The target is a bacterial DNA polymerase beta domain protein region.

Target sequence: MLDLSPTEQAEIREILARILPEKTEAWVFGSRATSRARRFSDLDLLIRADAPLSFGMLAELEEAFSESDLPFRVDVVDAHRISDEFRAHITAELQHFPVNAGGR

Starting nanobody, numbered sequentially along its chain: QLQLVESGGGLVQPGGSLRLSCEASGFAVSDYVIYWYRQAPGKQRELVAFITKFGIPSYADSVKGRFTISRDNAKNTVYLQMNSLRPEDTAIYYCAKDGIEGGRTRRYWGKGTPVTVSS

In silico complex, binder last:
Amino acid sequence: MLDLSPTEQAEIREILARILPEKTEAWVFGSRATSRARRFSDLDLLIRADAPLSFGMLAELEEAFSESDLPFRVDVVDAHRISDEFRAHITAELQHFPVNAGGR
Amino acid sequence: QLQLVESGGGLVQPGGSLRLSCEASGFAVSDYVIYWYRQAPGKQRELVAFITKFGIPSYADSVKGRFTISRDNAKNTVYLQMNSLRPEDTAIYYCAKDGIEGGRTRRYWGKGTPVTVSS
């Protein structure tokens, strides 16, 4: 169960769908995936597209989340750019975050 | 209370190197994404590199392979090692982070450190 309100989920989804390529998958990890989040805890997102995210896409995401109405920071991590050790540390806690994978 | 202080800028010839420092006080750099931006004369501020709280760096194409971002948690400092400097790297370099103020994200900026690359 994700520790995110419906309004927060909708805003996150809008930003991801606007900037990321089609068929992009997302997961939540960290405190909001493990029922340890506080009111202003970060949202940690793991993102996987067909190829590594370009720096331009990462920069657009960081700016969009920084300028958003969300009451927390959103840290985006590209699944193509993490070490095997990092992946192993977070794999058990990953919770799928639905992005509009079949749409724009 | 919260501060980001850049240092290490200066005048350097093309092909030279500089190491910029972003020293934080009032928060731990390991808890945040730390951004390096630069602003050349007459241009808008641009993102150059960042390091996530998990230690994962990302670089703009214009600096990839020449610049390296790193973090020293004991010194509460993020570094930008700049090698093979070019005249187009001339800019004021700023570090930044986001925090929460009034229930929303707000970006905090250092005062900047100037870098001039010129023969």
């Amino acid at each position: 169960m994700l520790d995110l309100s419906p309004t927060e989920q909708a805003e996150i989804r809008e930003i991801l769908a606007r900037i990321l390529p089609e068929k992009t998958e997302a997961w939540v990890f960290g405190s909001r995936a493990t029922s340890r989040a506080r009111r202003f805890s970060d949202l940690d997102l793991l993102i996987r597209a067909d190829a590594p995210l370009s720096f331009g896409m990462l920069a657009e995401l960081e700016e969009a989340f920084s300028e958003s109405d969300l009451p927390f920071r959103v840290d985006v991590v590209d699944a193509h750019r993490i070490s095997d050790e990092f992946r192993a540390h977070i794999t058990a806690e990953l919770q799928h975050f639905p992005v509009n994978a079949g749409g724009r | 209370q919260l501060q980001l202080v850049e240092s290490g800028g200066g005048l350097v010839q093309p092909g030279g190197s500089l190491r910029l420092s972003c020293e934080a006080s009032g928060f731990a750099v390991s808890d945040y994404v730390i951004y390096w931006y630069r602003q050349a004369p007459g241009k808008q501020r641009e993102l150059v590199a960042f390091i996530t709280k998990f230690g994962i760096p990302s670089y703009a194409d214009s600096v990839k392979g020449r610049f390296t971002i790193s973090r020293d948690n004991a010194k509460n400092t993020v570094y930008l090692q700049m090698n093979s400097l070019r005249p187009e790297d001339t800019a004021i370099y700023y570090c930044a982070k986001d925090g929460i103020e009034g229930g929303r994200t707000r970006r905090y900026w250092g005062k900047g450190t100037p870098v001039t690359v010129s023969s």

All structures and binding changes described here are computer predictions, not laboratory measurements.

What happens when the nanobody takes two swaps together, Asp31 to Ser in CDR1 and Ile100 to Asp in CDR3?

The modelled interface deteriorates sharply. In the parent sequence, Asp31 makes a backbone hydrogen bond to the target's Arg73, and Ile100 rests against the target's Phe40 and Phe72. The variant cannot be placed reliably and is dropped. A carboxylate probably suits those aromatic rings poorly, but this trial cannot separate the two swaps.

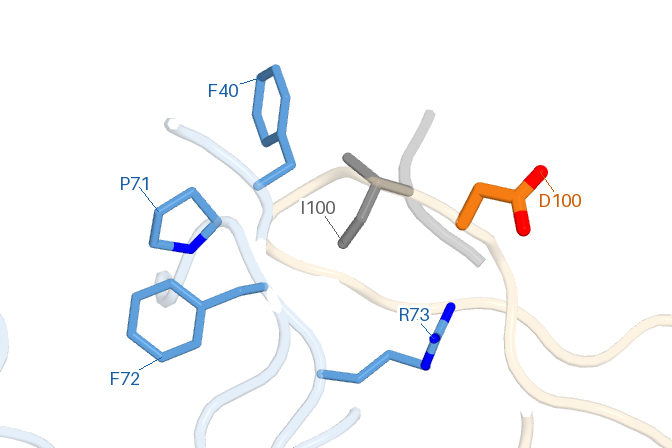
Ile100 to Asp, with the old side chain in gray, the new one in orange, and target residues Phe40, Pro71, Phe72 and Arg73 in blue. Each close-up shows one of several predicted models, with close polar atoms joined by dashes; the discussion ignores those that don't recur across predictions.

How does Asp98 to Asn in the binder's CDR3 fare?

The modelled interaction stays about as strong, and Asp98 is retained. Both side chains lie against target Arg73, but the neutral amide hydrogen bonds to target Glu62 instead of Ser66. Among other shifts, the binder's Tyr37 and Arg107 gain polar contacts with Glu62, while its Thr105 loses contacts with Arg73 and the Ser66 backbone. The gains and losses may cancel.

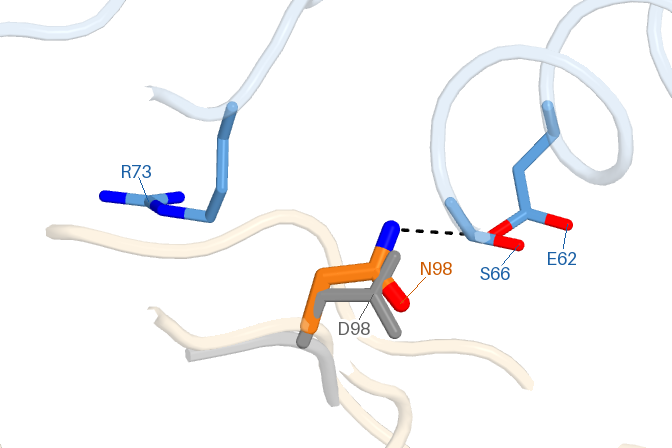
Asp98 to Asn, shown with target residues Glu62, Ser66 and Arg73.

What does Lys53 to Tyr do in CDR2?

It makes the modelled interaction much weaker. The binder's Lys53 forms salt bridges with an acidic cluster on the target, made of Asp42, Asp44 and Asp75. With tyrosine there, no convincing bound arrangement emerges. The likely reason is that these closely grouped carboxylates need a positive partner, which a neutral ring cannot supply. Lysine stays.

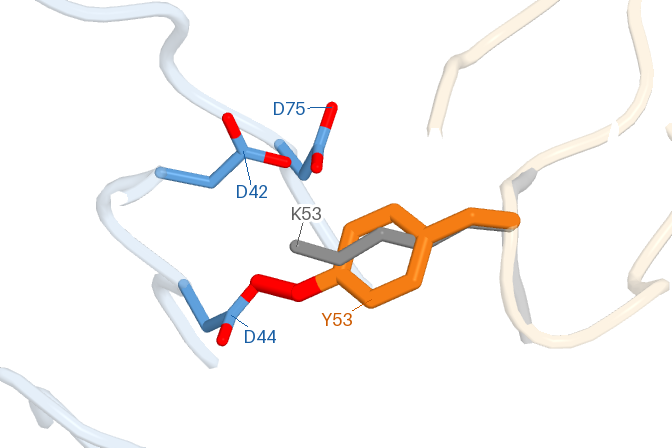
Lys53 to Tyr beside the target's Asp42, Asp44 and Asp75.

What comes of Ser58 to Asn, also in CDR2?

The modelled interface is essentially unchanged. The binder's Ser58 sits against target Phe55, and the slightly longer asparagine keeps that contact while adding a hydrogen bond to target Arg81. Such a bond may be worth little if it only replaces bonds to water. The parent sequence keeps serine.

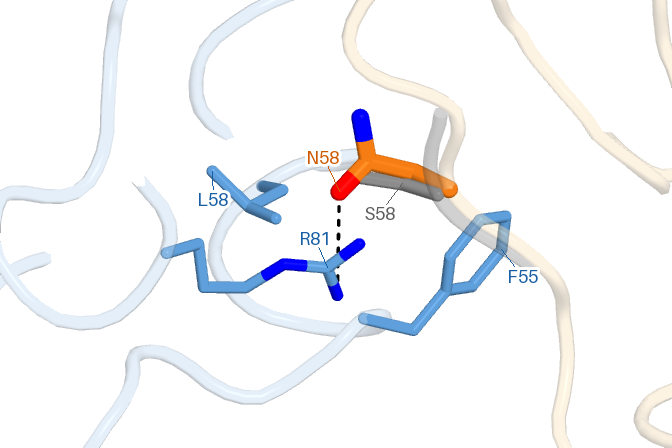
Ser58 to Asn, with Phe55, Leu58 and Arg81 of the target.

And Ser58 to Tyr at the same position?

This time the modelled interface deteriorates badly, and the swap is discarded. Serine fits beside target Phe55, whereas the tyrosine variant's placement is too uncertain for its contacts to be read. Since asparagine is tolerated, the size or rigid shape of the ring is a plausible cause.

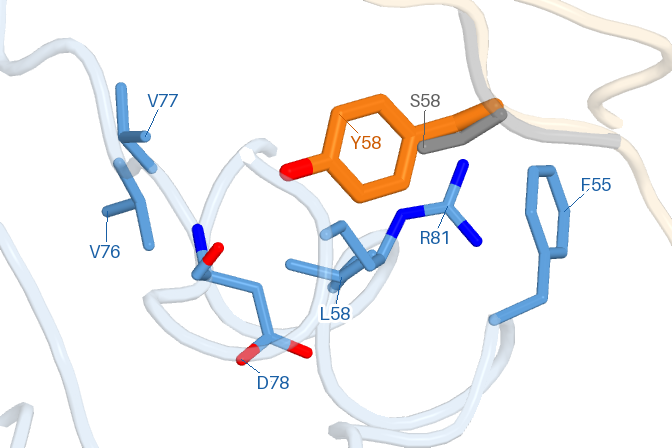
Ser58 to Tyr, laid onto the earlier design's pose, with target residues Phe55, Leu58, Val76, Val77, Asp78 and Arg81.

How does the binder respond to Tyr32 to Gln in CDR1?

Its modelled interaction holds level. Tyrosine leans on the target's Arg73, while glutamine only grazes it, and the binder's Thr105 also loses its contact with that arginine. Aromatic rings often pair well with arginine, yet this ring appears dispensable. With nothing gained, Tyr32 remains.

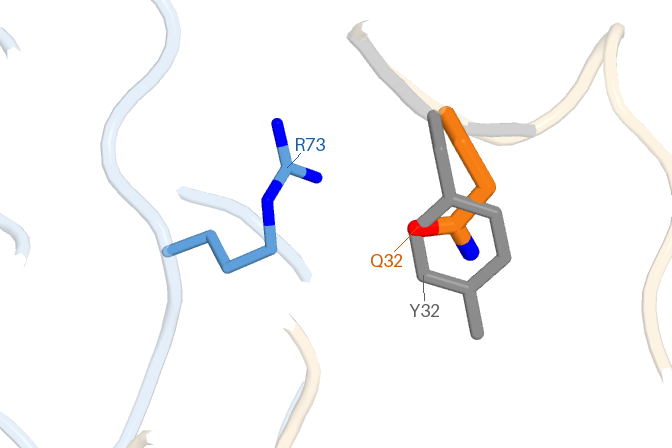
Tyr32 to Gln next to target Arg73.

What is the effect of Ile100 to Tyr in CDR3?

The modelled interaction gets far weaker. Isoleucine nestles against the target's Phe40 and Phe72, but the tyrosine variant finds no dependable position on the target and is set aside. Aromatic neighbours do not guarantee that another ring will fit, and this patch seems to prefer a more compact aliphatic side chain.

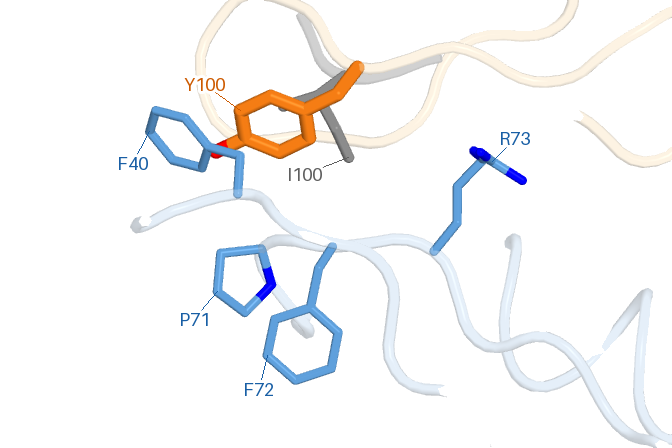
Ile100 to Tyr among target residues Phe40, Pro71, Phe72 and Arg73.

Further along CDR3, what follows from Arg107 to Leu?

A large deterioration of the modelled interface follows, so arginine stays. The binder's Arg107 only skims target Glu62 and Ser66, yet with leucine the complex is no longer predicted with confidence. Such slight contacts do not explain the result. The arginine might offer longer-range attraction to the acidic surface or help shape its own loop.

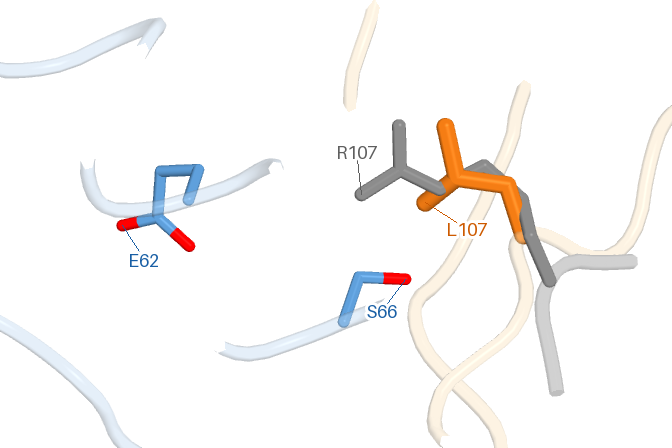
Arg107 to Leu, superimposed on the earlier design's pose, with target residues Glu62 and Ser66.

What about Arg104 to Ile in the same loop?

The modelled interaction weakens greatly here too. The binder's Arg104 has only a glancing contact with target Leu70, and the isoleucine variant has no trustworthy docking. Direct contacts again say little, though both arginine trials exchange a flexible positive side chain for a hydrophobic one, hinting that charge on this loop matters. Arg104 is kept.

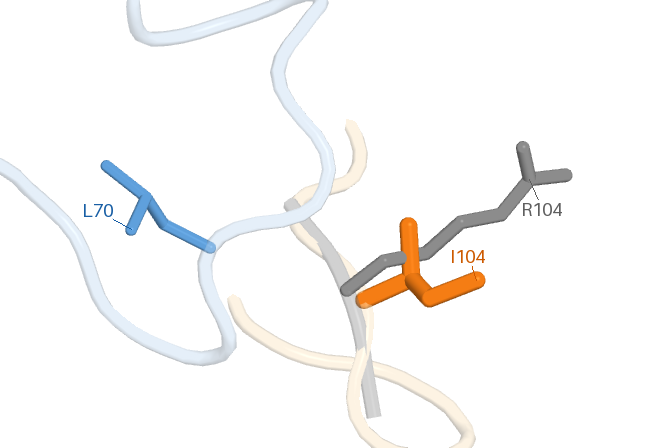
Arg104 to Ile near target Leu70.

Back in CDR2, how does Thr52 to Asn turn out?

The modelled interface improves, and this variant becomes the parent sequence. Threonine lightly brushes target Val76, while asparagine brushes both Val76 and Val77. Elsewhere, the binder's Phe54 loses its contact with target Asp44, and its Lys64 is no longer close to the like-charged target Arg81. That charge pairing also disappears in trials with no benefit, so the contacts offer no clear explanation.

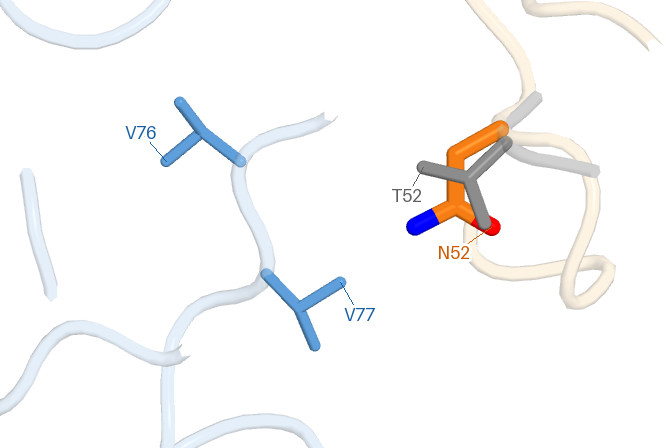
Thr52 to Asn alongside the target's Val76 and Val77.

With Asn52 in place, what does Ser58 to Asn do?

It leaves the modelled interaction about where it was. As before, asparagine maintains the contact with target Phe55 and hydrogen bonds to target Arg81, though now the binder's Phe50 comes away from target Leu58. The swap is tolerated but is not adopted in this trial.

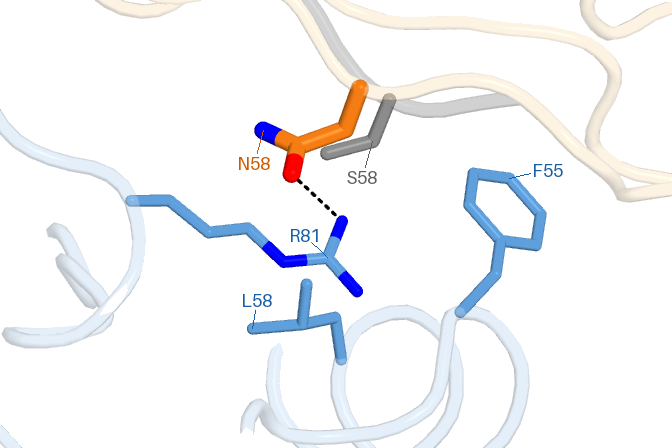
Ser58 to Asn, drawn with target residues Phe55, Leu58 and Arg81.

What happens one position along, with Tyr59 to Thr?

The modelled interface shows no real change. Either side chain makes only marginal contact with target Phe55, which suggests that the binder's ring at this position contributes little to the interface. The parent sequence continues with Tyr59.

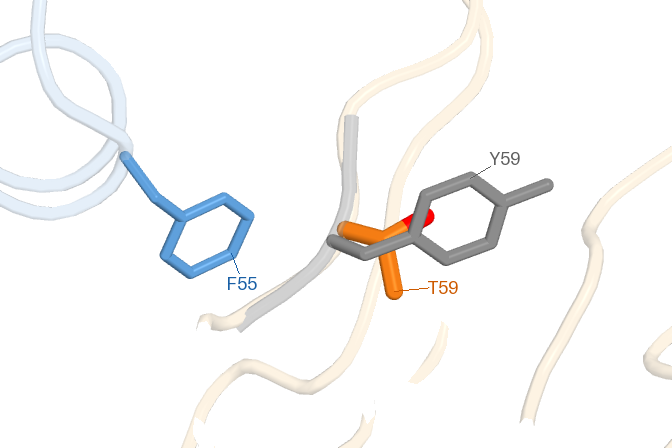
Tyr59 to Thr beside target Phe55.

What results from pairing Pro57 to Ile with Ser58 to Asn?

The modelled interaction gets stronger, and both swaps enter the parent sequence. Neither proline nor isoleucine at 57 touches the target consistently, and Asn58 lies against target Phe55 as serine did. The binder's Phe54 regains target Asp44 and its Thr105 bonds to the backbone of target Phe65, while its Phe50 loses target Leu58.

Ser58 to Asn alone makes no difference in the same parent sequence, so the gain seems to need Ile57, by itself or together with Asn58. Proline restricts the backbone, and replacing it may let CDR2 settle differently.

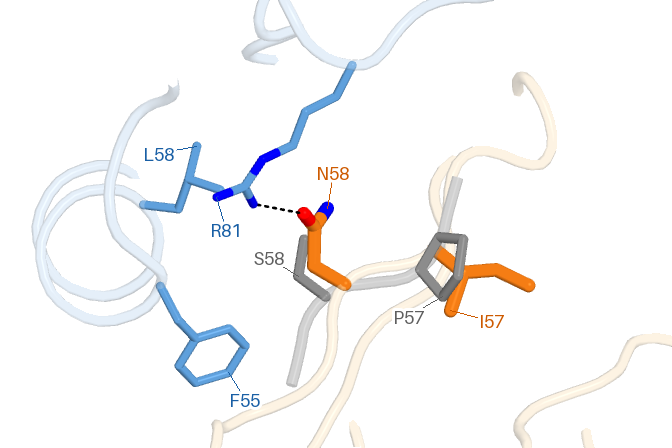
Pro57 to Ile and Ser58 to Asn, with the target's Phe55, Leu58 and Arg81.

How do Asp31 to Ser and Ile100 to Tyr perform together?

The modelled interface deteriorates steeply, and neither swap is kept. Ser31 preserves the backbone hydrogen bond to target Arg73. Tyr100 still meets target Phe40 but lies against Pro71 instead of Phe72. Nearby, the binder's Arg104 loses a salt bridge to target Asp69, and its Thr105 loses the bond to the Phe65 backbone.

Tyrosine is the likelier cause, since it is damaging alone in the earlier trial and may displace the loop. A contribution from Ser31 cannot be excluded.

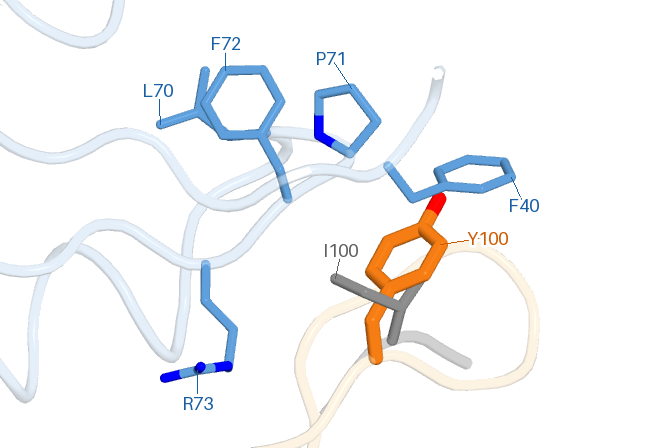
Ile100 to Tyr, with target residues Phe40, Leu70, Pro71, Phe72 and Arg73.

What does Asp98 to Asn bring to the current parent sequence?

The modelled interaction is again about equal, so aspartate stays. Asparagine rests against target Ser66 and Arg73 but gives up the hydrogen bond to Ser66. Meanwhile, the binder's Thr105 trades bonds with the target backbone at Phe65 and Ser66 for bonds at Leu70 and Phe72. Both trials of this swap suggest that the negative charge at 98 is optional.

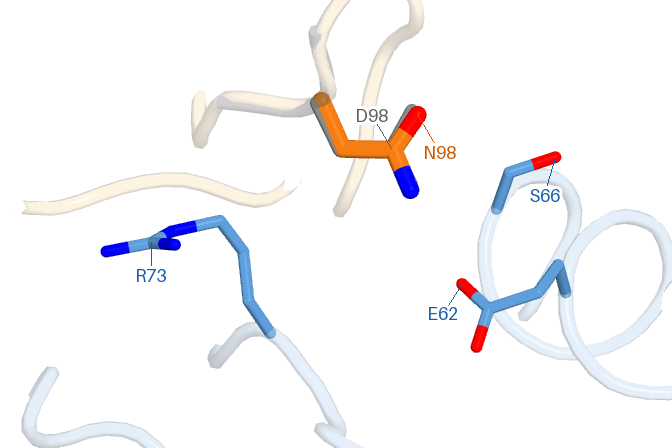
Asp98 to Asn near Glu62, Ser66 and Arg73 of the target.

Where does Asn58 to Phe lead?

It leads to a much weaker modelled interaction, and Asn58 is retained. Asparagine contacts target Phe55, whereas phenylalanine reaches Leu58 and Arg81 as well, so wider contact need not mean a better fit. Taken with the tyrosine trial, this suggests that a bulky ring at 58 crowds the meeting surfaces, with or without a hydroxyl.

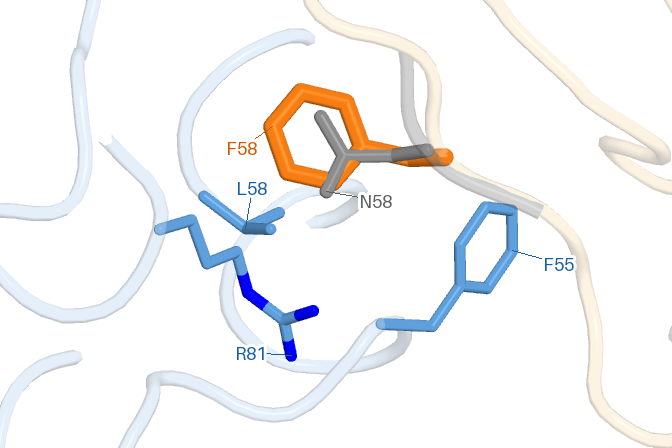
Asn58 to Phe among target residues Phe55, Leu58 and Arg81.

How does Asn52 to Ile compare with the parent sequence?

The modelled interface is much the same, and Asn52 stays. Asparagine here only just reaches target Val77, and isoleucine makes similarly faint contact with Val76 and Val77. Because a hydrophobic side chain does as well as the amide, the earlier gain over threonine probably does not depend on hydrogen bonding by asparagine.

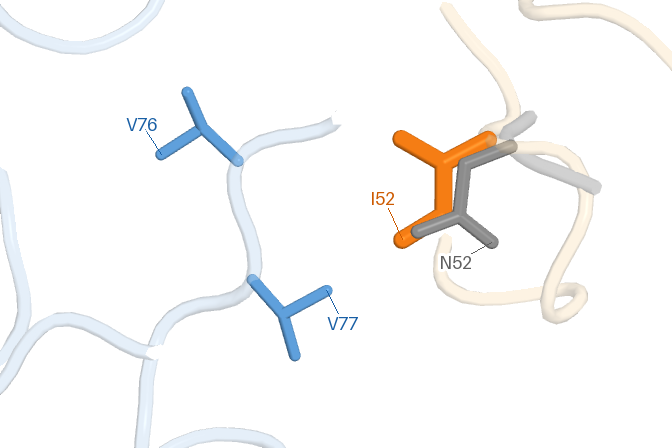
Asn52 to Ile next to target residues Val76 and Val77.

What does Val33 to Thr do in CDR1?

The modelled interface improves, and the swap is carried forward. Valine lightly touches target Arg73 and Asp75, and threonine adds an equally light touch on Glu62, while the binder's Thr105 loses its contact with Arg73. Threonine has nearly the shape of valine, with a hydroxyl replacing a methyl group. That may suit these charged surroundings better, although no new hydrogen bond appears to support the idea.

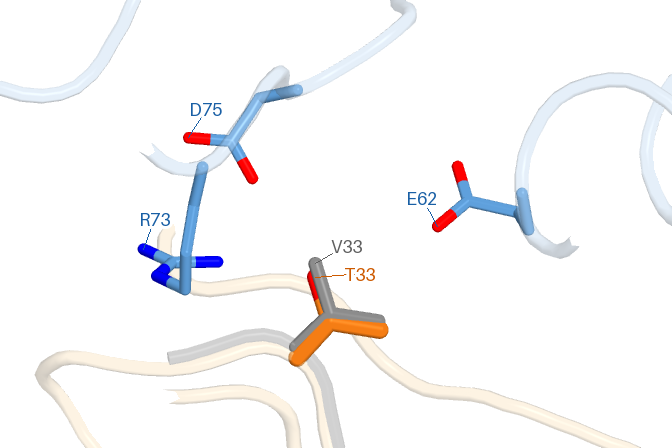
Val33 to Thr, with the target's Glu62, Arg73 and Asp75.

Which design comes out best overall?

It is the one combining Val33 to Thr, Thr52 to Asn, Pro57 to Ile and Ser58 to Asn. Its complex is confidently predicted, and its modelled interaction is far stronger than that of the starting nanobody.

Final sequence: QLQLVESGGGLVQPGGSLRLSCEASGFAVSDYTIYWYRQAPGKQRELVAFINKFGIINYADSVKGRFTISRDNAKNTVYLQMNSLRPEDTAIYYCAKDGIEGGRTRRYWGKGTPVTVSS

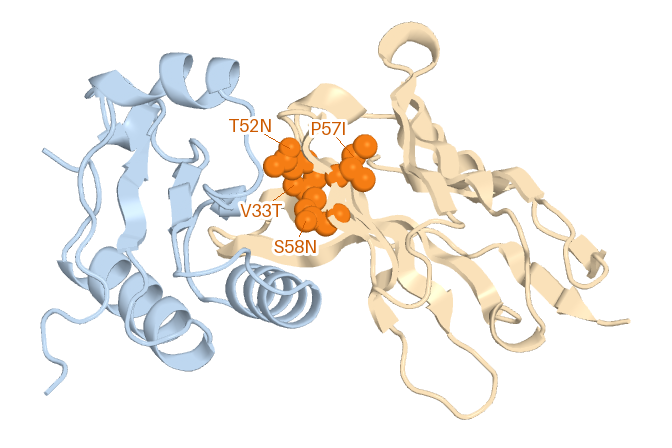
The whole final complex, with the target in pale blue, the binder in pale orange and the side chains that differ from the start as orange spheres.

What, then, does this target want from a binder?

The predictions favor a positive side chain, Lys53, facing the target's Asp42, Asp44 and Asp75, and a compact hydrophobic one, Ile100, against its Phe40, Pro71 and Phe72. They also favor keeping the binder's Arg104 and Arg107, with Arg104 bonding to the target backbone at Glu67 and Ser68 in the final model.

Other contacts help carry the modelled interface but are not tested by swaps. The binder's Leu47, Phe50 and Ala60 gather around target Phe55, and its Phe54 lies against target Phe29, Val77 and Phe86. Its Tyr35 hydrogen bonds to target Glu62, and its Thr105 to the target backbone.

Around these contacts, the predictions favor a small polar threonine at binder position 33, asparagine or isoleucine at 52, and isoleucine at 57 alongside a modest polar residue at 58. Positions 32, 59 and 98 tolerate the swaps tried. The changes to avoid are aromatic rings at 53, 58 or 100, hydrophobic replacements for Arg104 or Arg107, and probably a negative charge at 100.